# Fitting a minibinder to a DSPc domain-containing protein

A tryptophan on a helix near the end of the chain marks this site on a DSPc domain-containing protein from *Rhizoctonia solani*. The binder is a helical design of 69 residues.

Target sequence: MLPPRRITPQTNNYPTLGEVTPILPNLYLSSLSALQTCLAQSSLPITHILSILDAPVDLPGFTGSRLVIVLSDSAESDLLSRLDECVEYVQSARLGGGTVVVHCMMGLSRSVCVVAACVVADSGVRVGKALGVVKKKTIRPNPGLVKQLESWCSRSNRDRTHTPRWTRWVWGSRG

Starting binder: QKPLTQKDLEKIFDLAEKVIEEGGPGEKKFVNYLMSFSPENFKKFSRFVAKKDEKLNHKFYRLLKKHGN

This is the structural model for those sequences.
């Protein structure tokens, strides 16, 4: 009997490209390549994928739910107008017990901003603190996209310190 | 509180559909009713909604976000 094939992540100069990173309960951040490896190995029971890419990329073999946002990693891309949709997709999936991966190409900018928005939605913290929840040493979000995230946070969060009690029920306690 | 039965889940789901379709002051009243559940029953219902109707689940999330405390 042969041992399972081991994936060797040879991601030169990009230390996080080879893994799907847990951020919040049922929410993961990934690069495209790490997600593809995860799907090939069935190492995570992914039910929902949110892709933020310059162009659509197929994920053959994935039969769950997918949302594809076509958007480049540029200060001129309109992330702001898409953040409500992204957060709703992620949070409604988590409300229903789903496992969500948010990814872009490298997992360093576009997907980080979306995940940070989800952290804001969960806890009402400011953008800087939300970005700190994502491992800072490996992320490089586009400053223009971060400004859009800050605008979204300011516009959409009237009770920014308020965390609804039901979120702890769904994402918190095991029992 | 007793675990919700399948019949309970179906009745609450029908009420959720009606409340979401009609909107208005019934929304907060329904969310308050759900917030009276144990955490276990709340999770059971939220998973039931997502499994049964994904589009309604999106509207359900928005309802909870708007009125939940």
């Amino acid at each position: 009997m042969l041992p399972p094939r081991r994936i060797t992540p040879q991601t030169n100069n990009y230390p996080t490209l080879g893994e799907v990173t847990p951020i919040l309960p049922n929410l993961y951040l990934s690069s495209l390549s790490a997600l593809q490896t995860c799907l090939a190995q069935s190492s995570l029971p992914i039910t929902h994928i949110l892709s933020i890419l310059d162009a659509p990329v197929d994920l053959p073999g994935f039969t769950g739910s997918r949302l594809v946002i076509v958007l480049s990693d540029s200060a001129e891309s309109d992330l702001l107008s898409r953040l409500d949709e992204c957060v709703e997709y992620v949070q409604s999936a988590r409300l229903g017990g789903g496992t969500v991966v948010v990814h872009c190409m490298m997992g360093l900018s576009r997907s980080v901003c979306v995940v940070a928005a989800c952290v804001v939605a969960d806890s009402g913290v400011r953008v800087g603190k939300a970005l700190g929840v994502v491992k800072k040493k490996t992320i490089r979000p586009n400053p223009g996209l971060v400004k859009q995230l800050e605008s979204w946070c300011s516009r959409s969060n009237r009770d920014r310190t308020h965390t609804p009690r039901w979120t702890r029920w769904v994402w918190g306690s095991r029992g | 509180q007793k675990p919700l039965t399948q019949k309970d889940l179906e009745k609450i789901f029908d009420l959720a559909e009606k409340v979401i379709e009609e909107g208005g002051p019934g929304e907060k009243k329904f969310v308050n009713y759900l917030m009276s559940f144990s955490p276990e029953n709340f999770k059971k219902f939220s998973r039931f909604v997502a499994k049964k109707d994904e589009k309604l689940n999106h509207k359900f999330y928005r309802l909870l976000k708007k009125h939940g405390n």

That tryptophan, W166, forms a nonpolar patch with the target's L95, W169 and V170, with polar E88 and S92 alongside. All structures and mutation effects here are computed predictions, not measurements. Each mutant is made from the best binder design so far and compared with it.

## 1. F42R/L64S

Is F42R/L64S predicted to be deleterious to binding?

Result: Yes, severely. Binder F42, in helix 3, lies against target W166, W169 and V170. Binder L64, in helix 4, touches target L95 and W166, and its backbone hydrogen-bonds to W166. The mutant has no reliable placement. A charge and a small polar group plausibly suit this greasy patch poorly, though their effects cannot be separated.

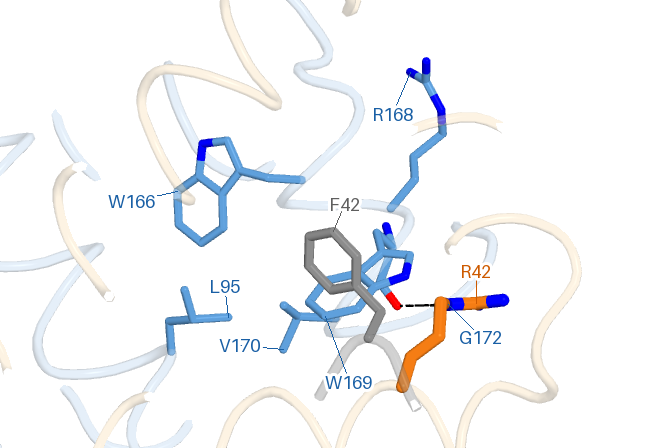
F42R near target W166, W169 and V170, with the old side chain gray, the new one orange and target residues blue. Here and below, any dashes link polar atoms that lie close in one sampled model; the discussion ignores those that don't recur across predictions.

## 2. Y61A/R62H

With Y61A/R62H, is modelled binding tightened or loosened?

Result: Greatly loosened, by the look of it. In binder helix 4, Y61 spans target E88, Q91, S92, L95 and W166, while neighbouring R62 forms a salt bridge with E88. No dependable complex emerges for the mutant. Alanine removes the broad ring and histidine is mostly uncharged, so either loss could be responsible.

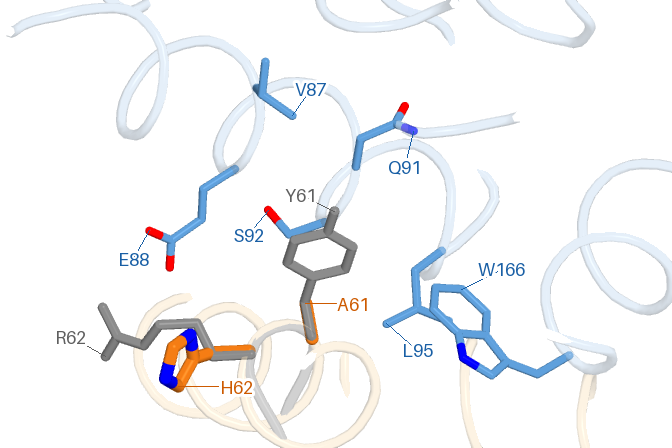
Y61A/R62H overlaid on the earlier design's pose, beside target E88, S92, L95 and W166.

## 3. N57L/K65Y

What does N57L/K65Y do to predicted affinity?

Result: It leaves it about unchanged. In binder helix 4, position 57 trades a hydrogen bond to the target's S92 backbone for packing against L95 and G96. Binder K65 only grazes target W166, whereas Y65 touches and hydrogen-bonds to target R158. Binder N69 loses its backbone bond to target R165. Gains and losses may cancel, and neither mutation is kept.

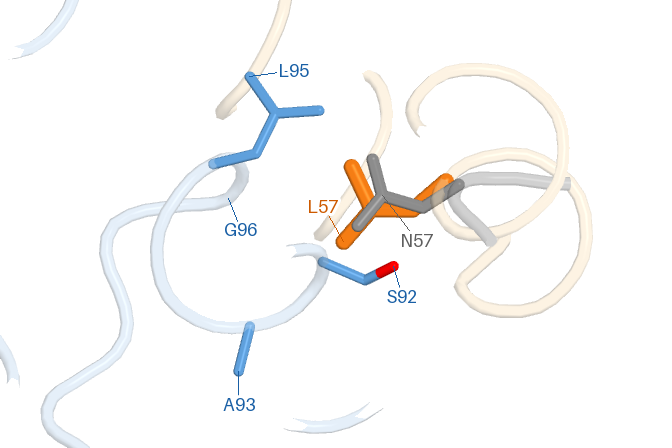
N57L beside target S92, L95 and G96.

## 4. Y61L/L64F

Would Y61L/L64F make the binder better?

Result: Probably not; it looks far worse in the prediction. Both original helix 4 residues rest on target L95 and W166, and the mutant cannot be placed with confidence. Since both replacements are hydrophobic, greasiness alone seems insufficient: shape probably matters at one or both positions.

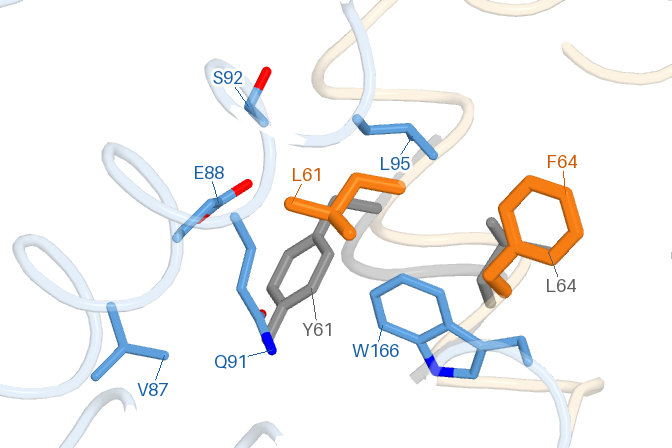
Y61L/L64F facing target E88, S92, L95 and W166.

## 5. H58Y/G68V

Evaluate H58Y/G68V: better binder, worse binder, or equivalent?

Result: A worse binder, as computed. H58, in binder helix 4, leans on target Y89 and S92; tyrosine instead touches and hydrogen-bonds to target E88. In the binder's tail, valine meets target W166, which G68 only brushes. However, binder L64 and N69 lose their backbone bonds to target W166 and R165, respectively, although N69 gains one to target H162. Replacing flexible glycine may shift the tail unfavorably, but tyrosine could also be responsible.

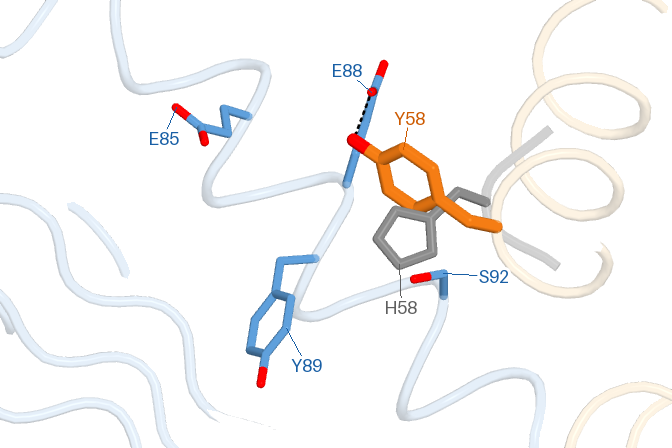
H58Y near target E88, Y89 and S92.

## 6. M35F/H58R

Is M35F/H58R expected to be deleterious to binding?

Result: No, it is roughly neutral, and it is not kept. M35, in binder helix 2, contacts target R165, W166 and W169; phenylalanine retains R165 and W166. Binder R58 gives up histidine's packing on target Y89 and S92 and only skims E88 and S92. The lost contacts appear dispensable in this setting.

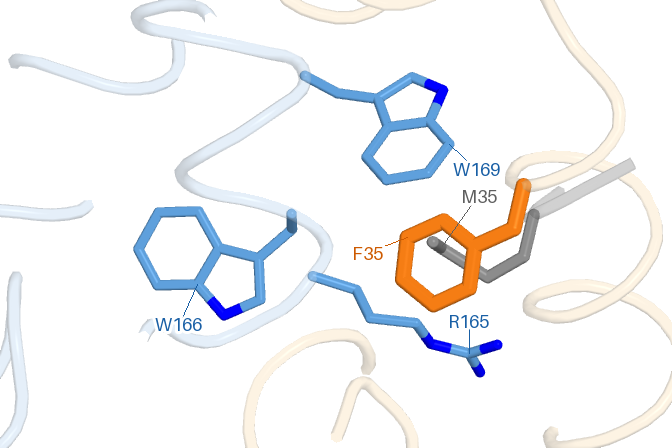
M35F beside target R165, W166 and W169.

## 7. F42W/R47T

With F42W/R47T, is predicted binding tightened or loosened?

Result: Sharply loosened, it seems. In binder helix 3, W42 keeps target V170 and reaches L95, but leaves W166 and W169. Binder R47 grazes target G96 and G97, while threonine makes no lasting contact. Binder K43 and S46 also lose packing, suggesting that the bulkier ring unseats the helix, though R47T may contribute.

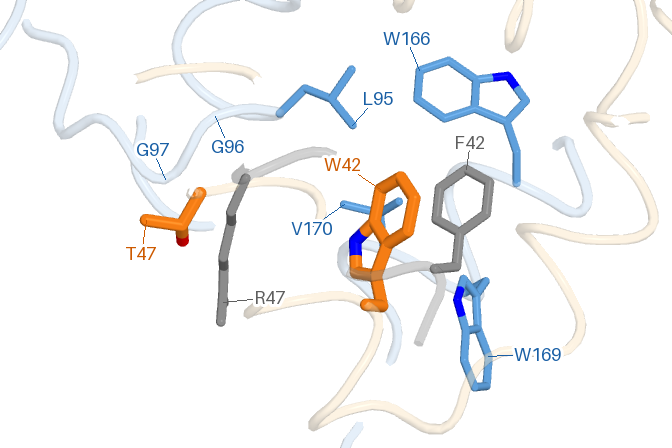
F42W/R47T with target L95, G96, G97, W166, W169 and V170.

## 8. E54L/H58K

What does E54L/H58K do to computed affinity?

Result: It lowers it greatly. In binder helix 4, E54 hydrogen-bonds to S65 on a target strand, and H58 lies against target Y89 and S92. The mutant finds no convincing position. Leucine's side chain cannot make that hydrogen bond, a plausible cause, but lysine's effect is not isolated.

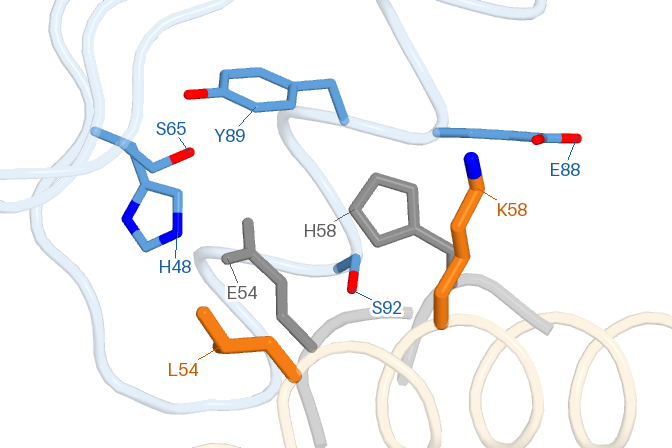
E54L/H58K near target H48, S65, Y89 and S92.

## 9. M35V/F37V

Would M35V/F37V make the binder better?

Result: Probably not; predicted binding looks unchanged. The shorter valine at binder position 35 keeps target W169 but loses R165 and W166. Binder loop position 37 hardly reaches W169 with either side chain. New hydrogen bonds from binder K65 and G68 to target H162 and R158, respectively, may compensate. The starting design remains the best so far.

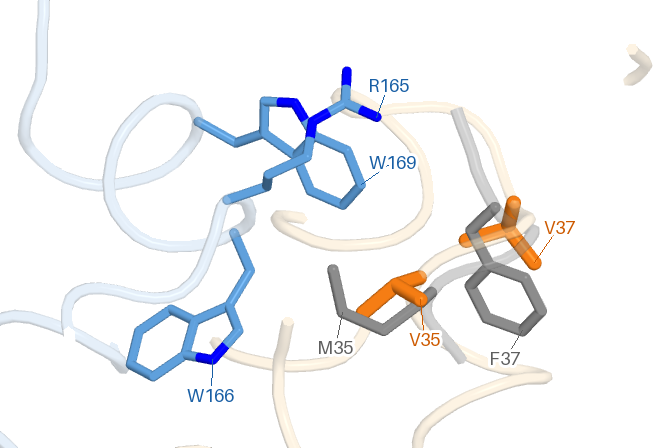
M35V/F37V beside target R165, W166 and W169.

## 10. A50I/L64Y

Evaluate A50I/L64Y: better binder, worse binder, or equivalent?

Result: A much worse binder, by prediction. A50, in binder helix 3, sits against target G96, and binder L64 fits against target L95 and W166. Both replacements are larger, so crowding is a reasonable guess, but the mutant's placement is too uncertain to show it.

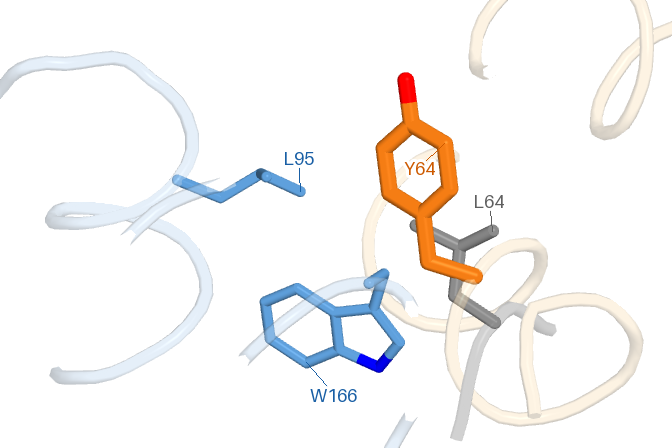
L64Y next to target L95 and W166.

## 11. F42Y/Y61V

Is F42Y/Y61V deleterious to modelled binding?

Result: Yes, strongly, and no trustworthy complex emerges. Tyrosine adds a hydroxyl where binder F42 meets the target's nonpolar W166, W169 and V170. Valine lacks the reach of binder Y61 across target E88, S92 and L95, and is less suited to a helix. Either change could explain the decline.

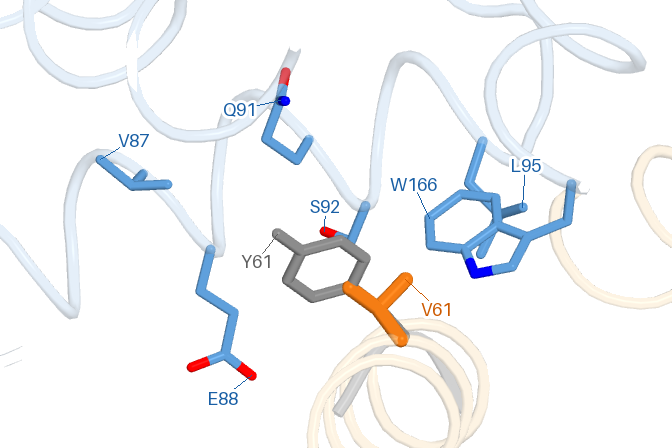
Y61V superimposed on the earlier design's pose, with target E88, S92, L95 and W166.

## 12. P39L/R47Q

With P39L/R47Q, is computed binding tightened or loosened?

Result: Tightened, by the look of it, and both mutations are carried forward. Their own contacts explain little: in binder helix 3, L39 touches target W169 as proline does, and Q47, like arginine, only skims target G96 and G97. Elsewhere, binder K43 gains a hydrogen bond to the target's V170 backbone, binder H58 gains one to target E88, and binder F42 shifts from target W166 to L95. The benefit may come from this resettling.

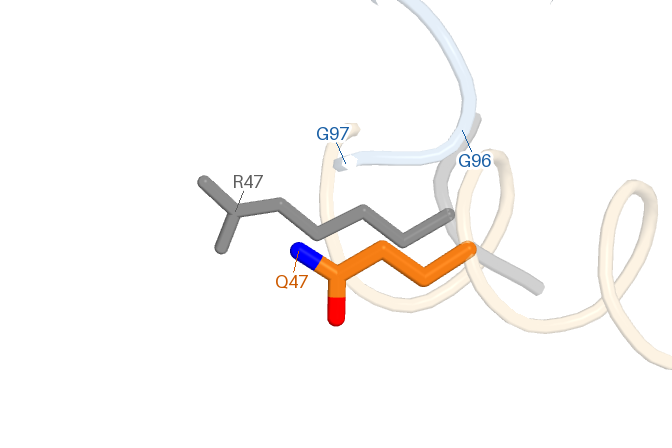
R47Q beside target G96 and G97.

## 13. L34Y/L64K

What does L34Y/L64K do to expected affinity?

Result: It lowers it steeply, leaving no reliable bound arrangement. L34, in binder helix 2, scarcely meets target W169, whereas binder L64 lies against target L95 and W166. Burying lysine's charge there is the likelier problem, in keeping with the other mutants that replace L64, although each carries a second mutation.

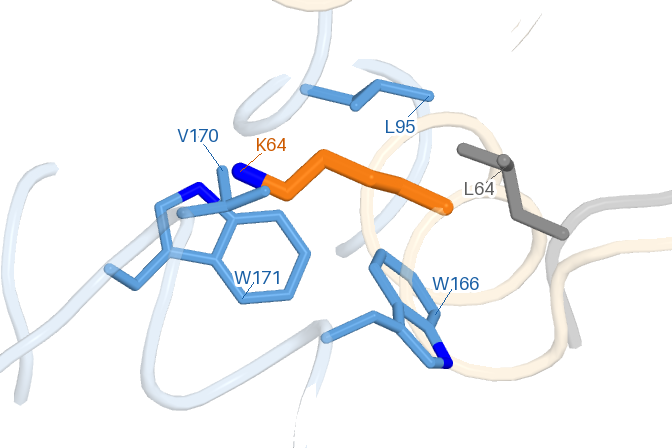
L64K overlaid on the earlier design's pose, near target L95, W166 and V170.

## 14. A50G/K65M

Would A50G/K65M make the binder better?

Result: Probably, yes; predicted binding improves, and both mutations are kept. Where binder K65 only grazes target W166, methionine settles against P164 and W166, whose rings suit a flexible nonpolar chain. Binder G50 largely lets go of target G96, while binder Q47 now packs against target G96 and G97, perhaps because glycine allows a closer approach. Binder L64 also regains its backbone bond to target W166. Neither mutation can take sole credit.

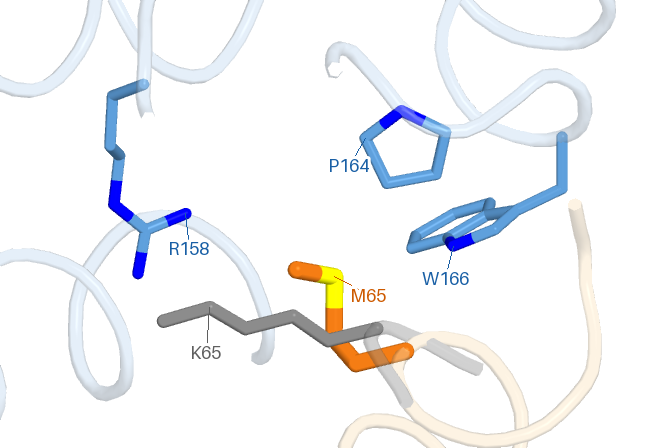
K65M with target R158, P164 and W166.

## 15. L39P/H58R

Evaluate L39P/H58R: better binder, worse binder, or equivalent?

Result: A better binder, as modelled, and both mutations are kept. Restoring binder P39 retains target W169 and gives up V170, while binder F42 returns to target W166. At binder position 58, arginine loses histidine's contacts with target S92, keeps Y89 and forms a salt bridge with E88. That charge pairing may help, but H58R makes no such bridge in the neutral mutant 6, so its value seems to depend on the surrounding sequence.

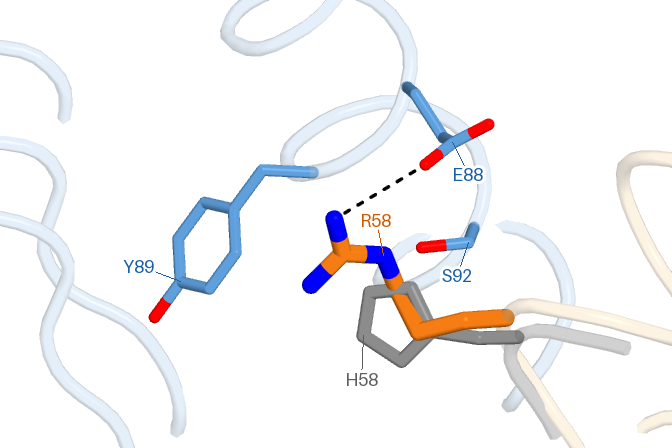
H58R beside target E88, Y89 and S92.

## What this target wants from a binder

The best design overall is mutant 15, which carries R47Q/A50G/H58R/K65M relative to the start. It is predicted to bind far better, with a confidently modelled interface.

Final binder: QKPLTQKDLEKIFDLAEKVIEEGGPGEKKFVNYLMSFSPENFKKFSQFVGKKDEKLNRKFYRLLMKHGN

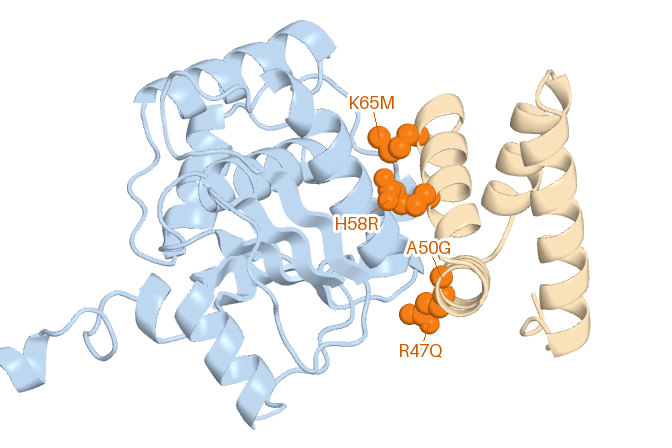
The final complex, with the target pale blue, the binder pale orange and side chains that differ from the start as orange spheres.

The predictions favor a closely fitted hydrophobic center: binder F42 against target W166, W169 and V170, binder Y61 and L64 against target L95 and W166, and binder F60 against L95. Methionine at binder position 65 extends this surface to target P164.

Around it, they favor polar partners: arginines at binder positions 58 and 62 for target E88, binder E54 for target H48 and S65, and binder S46 and N57 for the target backbone. Glutamine at 47 and glycine at 50 appear to suit the approach to the target's glycine loop, while binder positions 35 and 39 tolerate some nonpolar variety.

The predictions argue against replacing binder F42, Y61 or L64, even with similar residues, and against a nonpolar residue at 54. Because the mutations all come in pairs, these preferences for individual positions remain inferences.